The target is phosphopantetheine-protein transferase from Clostridium.

Target sequence: MKLYALKITQNIPQPLFNNLLSFLSEEKQKKINKFIKKEDADRSLIGDILIREALLCDFQIRNIKFNYNAYGKPYLINDPHIFFNISHSGDWVVCAINDCEIGIDIEKVDRFDLDIAKHFFSEKEYFNLIKIAPLKRIEHFYDLWTLKESYIKAYGMGLNLDLRSFSIEIHKNKFILQTKNDFTNCFFKQFDIDKNYKLSVCTIQDSFPREIILKNLYSLNLLEQIKT

Starting nanobody, numbered sequentially along the chain: EVQLVESGGGLVQAGGSLRLSCAASGFTFKYNNMGWYRQAPGKQRVVVASINAFDVTAYSNSVKGRFTISRDNAKNTVYLQMNSLKPEDTAVYYCAKLDKRPLHEDDTEDAYWGQGTQVTVSS

Here is the predicted structure of the unmutated complex.
């Protein structure tokens, strides 16, 4: 498993944005050009670019073509044994590459609506959340949210899997999945990339990297291809 | 191509009701999460309601108990029943195909949009 991250600290300048956009499929370019917020367009662009950069650098894969499963999870057409997943929130874009099912989720720690927790968490998970002191609930909410989203993404059912159909028990740095779904024997790890964010990874193997590979927007190997 | 076409907007008196419809095409409707957003003049576009493939719904606090989202997979259509309308509900209402669960009311990331339909609630 390899994990990659890129922090977008300011809006991407239009010349660089256009150069990076040219690597993407025509369909993805049209989607990105329809975004209302510049920040959303930048995150979506870098999500696609980060996986392309990682595949080029560490897997020597240049001819990248995506397809999508019935639930919208992207996969590689030409390299079906390489699994990947992408997430972005706030300033961060992250991706994971693995030899088996993988899900990654990052969320900026911010306000949350308690009704969101009541709607999406199991009864036990919600009850445990409301027992926590109000000032500490925010971090617990995003711990649990990113863990649950990473499971759904690893499963590959997208937004169609009910978050209340399974539970994740948090015991210090150990995570226990409780589910009647047919996607079982999952392992989880949280990574501390930024104090203002929660980052969770789910896979079917208990094998996680110690470090996240940080990429810089202006030193991408993809940019060498534009010069030539 | 994702296409979303809203209808059913108009002028209504406070306390009245409207039903919005959104006809969807260009994707497998029954597997996708759908939503309604609204944008008042000079304001950000914000989530009103969402519904997933299993009819699990979510609502913003401002509309909870007054609005109902539903879907008809046979007609590839999502609905918003709006009851007990208030002047504060005046906005352009947008149908959305959601690729991400909106966690905050101003989350517009990874959504496909319709053209919108105007709802005006007079006092």

All structures and binding outcomes here come from computation, not experiment.

## Design 1: D99W and K100R

Together, the CDR3 mutations D99W and K100R are predicted to be damaging. In the starting nanobody, Asp99 forms a salt bridge with target Lys31, while Lys100 pairs with target Glu107 and hydrogen-bonds to the backbone of target His88. The variant cannot be placed reliably on the target, so its contacts offer no explanation, and neither mutation can be blamed alone.

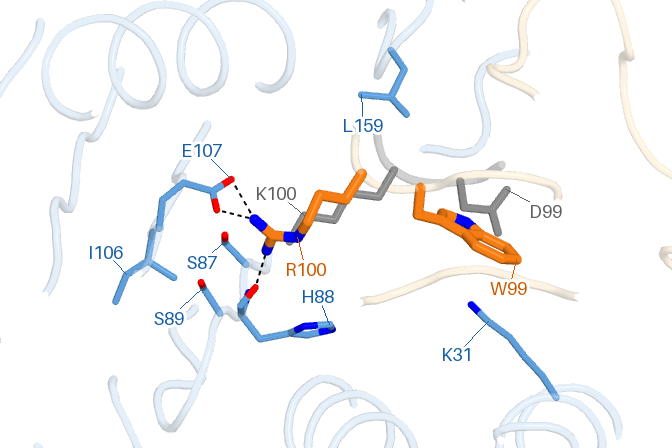
D99W and K100R near target Lys31, His88 and Glu107, with old side chains gray, new ones orange and target residues blue. In every panel, a dashed line is a polar contact in that particular model; a bond that most other predictions lack is treated as absent in the text.

## Design 2: N33M and D99E

With N33M in CDR1 and D99E in CDR3, computed binding goes up. Met33 lies against target Leu159, as asparagine did, and Glu99 preserves the salt bridge to target Lys31. Binder Asn52 and Ala53 also gain interactions with target Asn160. Methionine may be a better nonpolar partner for leucine, but the two effects cannot be separated. This design becomes the parent sequence.

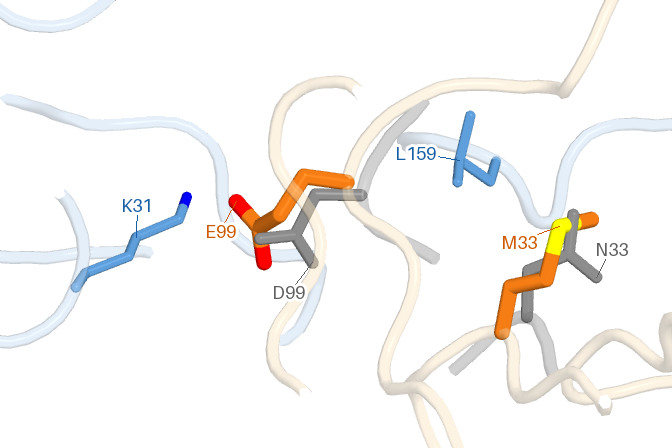
N33M and D99E with target Leu159 and Lys31.

## Design 3: R101I

R101I, in CDR3, is expected to enhance affinity. Arg101 forms a salt bridge with target Glu149 and hydrogen-bonds to the target backbone at Leu159 and Leu161. Isoleucine gives up these bonds and contact with target Leu163, but stays against target Trp145 and Leu159 and adds Phe120. Such hydrophobic surroundings probably suit a nonpolar side chain better than a charge that must shed water. R101I joins the parent sequence.

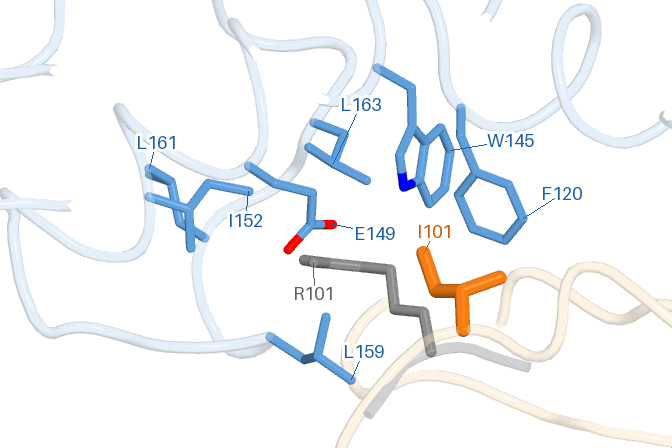
R101I among target Phe120, Trp145, Glu149 and Leu159.

## Design 4: L103K

The CDR3 mutation L103K is predicted to destabilize the complex. Leu103 rests against target Ile116 and Trp145. Lysine gains a salt bridge to target Glu107 but lies among the target's aromatic Phe141, Tyr142 and Trp145, and binder Asp106 loses its bonds to target Lys37. Burying a charge may cost more than the new ion pair repays. Leu103 stays.

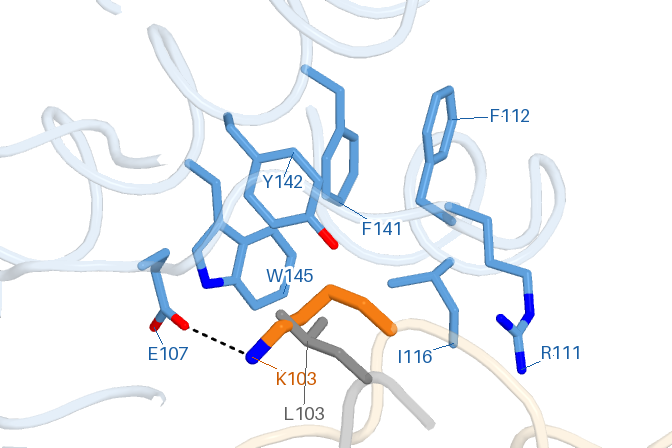
L103K with target Glu107, Ile116, Phe141, Tyr142 and Trp145.

## Design 5: F54Y and I101P

Combining F54Y in CDR2 with I101P in CDR3 is expected to reduce affinity. Both positions keep their target neighbors, and Tyr54 adds a hydrogen bond to the backbone of target Asn160. Elsewhere, however, binder Arg45, Val56 and Leu103 lose packing against target Ile36, Phe120 and Ile116, respectively. Proline may distort CDR3, although a cost from tyrosine cannot be excluded. Neither mutation is kept.

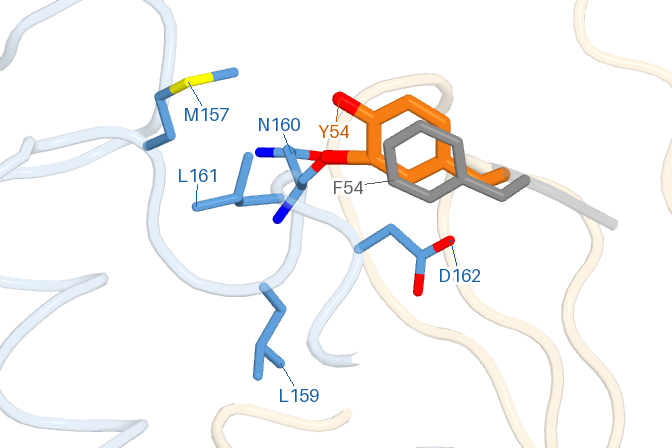
F54Y beside target Asn160, Leu161 and Asp162.

## Design 6: Y112G

Y112G, at the end of CDR3, is predicted to be tolerated. Tyr112 leans on target Lys31, whereas glycine makes no lasting contact, and a backbone hydrogen bond between binder Asp110 and that lysine also disappears. These interactions seem to contribute little. With nothing gained, the parent sequence retains Tyr112.

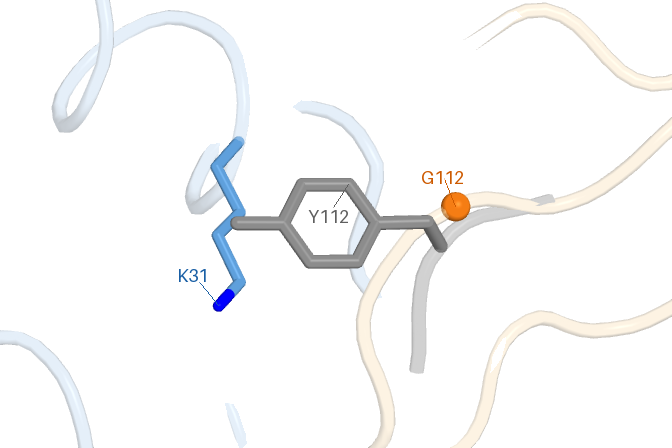
Y112G next to target Lys31.

## Design 7: E109S and Y112V

When CDR3 carries both E109S and Y112V, computed binding goes down. Glu109 sits near the like charge of target Asp40, but forms a salt bridge with target Arg43 and a hydrogen bond with target His88. Serine only grazes Asp40 and Arg43, and valine scarcely reaches target Lys31. Since position 112 tolerates even glycine, shortening residue 109 is the likelier cause. Both mutations are dropped.

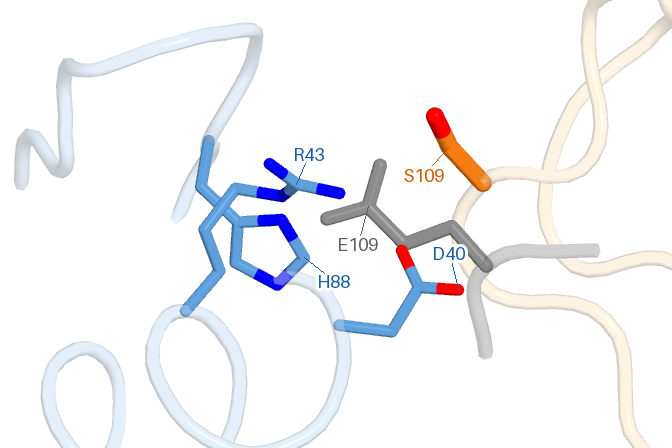
E109S with target Asp40, Arg43 and His88.

## Design 8: T108R

T108R, in CDR3, is predicted to be severely damaging. Thr108 touches target Ile36 and hydrogen-bonds to target Asp40. Arginine loses both interactions and brings a positive charge beside target Lys37, which no longer bonds to binder Asp106. Bulk and charge repulsion plausibly act together, and the parent sequence keeps threonine.

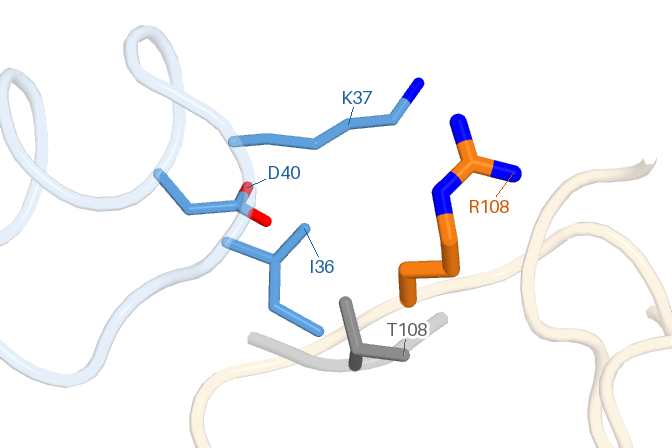
T108R near target Ile36, Lys37 and Asp40.

## Design 9: Y31H

The CDR1 mutation Y31H leaves computed binding about the same. Tyr31 contacts the target loop residues Ala70, Tyr71 and Asn160, and histidine keeps the latter two. The smaller ring appears sufficient, but it is not carried forward.

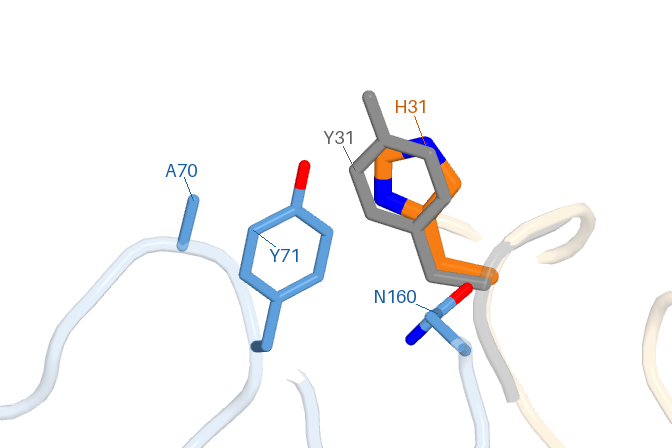
Y31H with target Ala70, Tyr71 and Asn160.

## Design 10: A58L

A58L, in CDR2, is predicted to stabilize the complex. Alanine has no consistent contact with the target, while leucine reaches His119 and Phe120 on a target helix. The longer nonpolar side chain probably extends the hydrophobic patch formed by binder Val56 and Ile101, and no contact is lost in exchange. Leu58 enters the parent sequence.

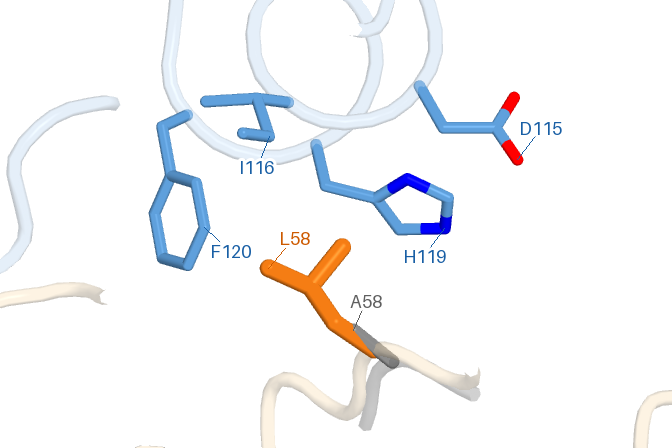
A58L alongside target Asp115, Ile116, His119 and Phe120.

## Design 11: H104Y

With H104Y in CDR3, computed binding goes down. His104 lies against target Asp110 and Arg111, but tyrosine retains only Arg111. The larger ring may fit this loop less well, although new contacts elsewhere, including a salt bridge from binder Asp106 to target Arg111, leave the explanation incomplete. His104 is retained.

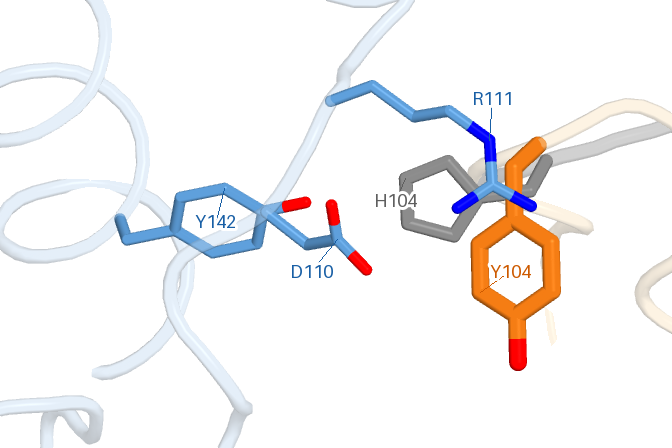
H104Y near target Asp110, Arg111 and Tyr142.

## Design 12: F54E and T108H

Pairing F54E in CDR2 with T108H in CDR3 is expected to reduce affinity sharply. Phe54 covers target Asn160, Leu161 and Asp162, whereas glutamate merely brushes Asn160. His108 still hydrogen-bonds to target Asp40 but shifts from target Ile36 to Lys37, which again loses its bonds to binder Asp106. Lost aromatic packing and crowding at position 108 could both contribute. Neither mutation is kept.

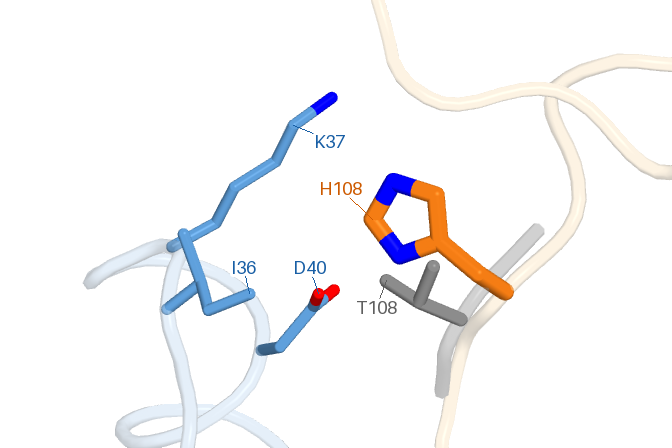
T108H with target Ile36, Lys37 and Asp40.

## Design 13: D106Y

In CDR3, D106Y is predicted to be tolerated. Tyrosine gives up the salt bridge to target Lys37 but preserves the backbone hydrogen bond, while binder Leu58 and His104 gain contacts with target Ile116 and Tyr142, respectively. The charge may be dispensable, or these gains may offset its loss. The parent sequence is unchanged.

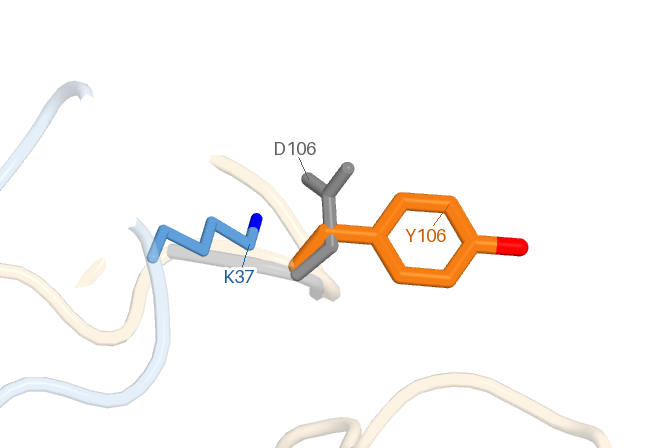
D106Y beside target Lys37.

## Design 14: Y31M and E109Y

Y31M in CDR1 and E109Y in CDR3 together have little effect on computed binding. Met31 keeps contact with target Ala70 and Tyr71 but not Asn160. Tyr109 replaces the glutamate's interactions with a backbone hydrogen bond to target Asp40, and binder Glu1 and Asp110 gain salt bridges to target Lys34 and Lys31, respectively. Glu109 thus seems replaceable in this setting, perhaps through compensation. Neither mutation is adopted.

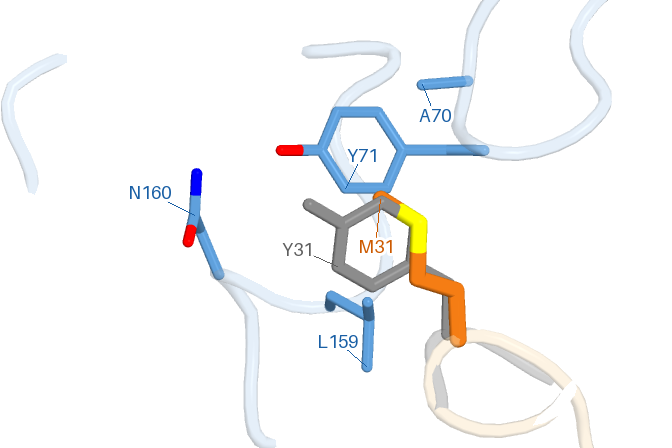
Y31M among target Ala70, Tyr71, Leu159 and Asn160.

## What the predictions favor

Design 10 is the best overall. It carries N33M, A58L, D99E and R101I, and is predicted to bind far better than the starting nanobody.

Final sequence: EVQLVESGGGLVQAGGSLRLSCAASGFTFKYNMMGWYRQAPGKQRVVVASINAFDVTLYSNSVKGRFTISRDNAKNTVYLQMNSLKPEDTAVYYCAKLEKIPLHEDDTEDAYWGQGTQVTVSS

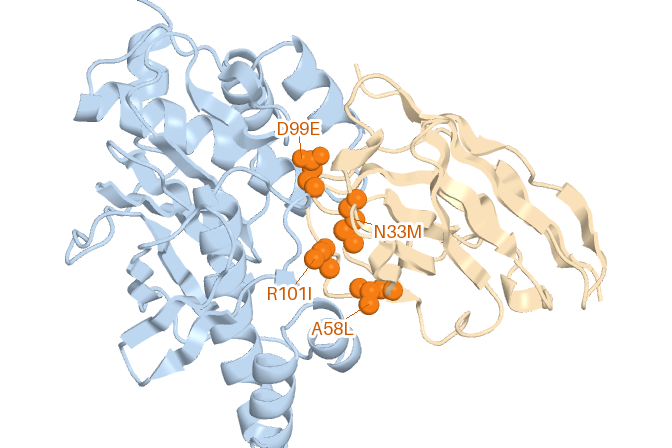
The final complex, with the target pale blue, the binder pale orange and side chains that differ from the start as orange spheres.

The predictions favor nonpolar side chains against the target surface formed by Ile116, His119, Phe120, Trp145 and Leu159. Single mutations support binder Leu58, Ile101 and Leu103, and positive charges at 101 or 103 fare worse despite forming salt bridges. Met33 and an aromatic Phe54 appear to suit the target loop from Leu159 to Asp162, though the evidence comes only from paired mutations. Glu99 has no steady contact in the final complex, so its contribution is uncertain.

Near target Lys37 and Asp40, the models favor a small hydrogen-bonding residue at binder position 108 and an intact backbone bond from position 106. Histidine is preferred to tyrosine at 104, while positions 31, 106 and 112 allow some variation in side chain. The clearest thing to avoid is bulk at 108, present in both of the largest predicted losses. Glu54, Pro101, Ser109 and the Trp99–Arg100 pair also call for caution, though none of these residues is tested alone.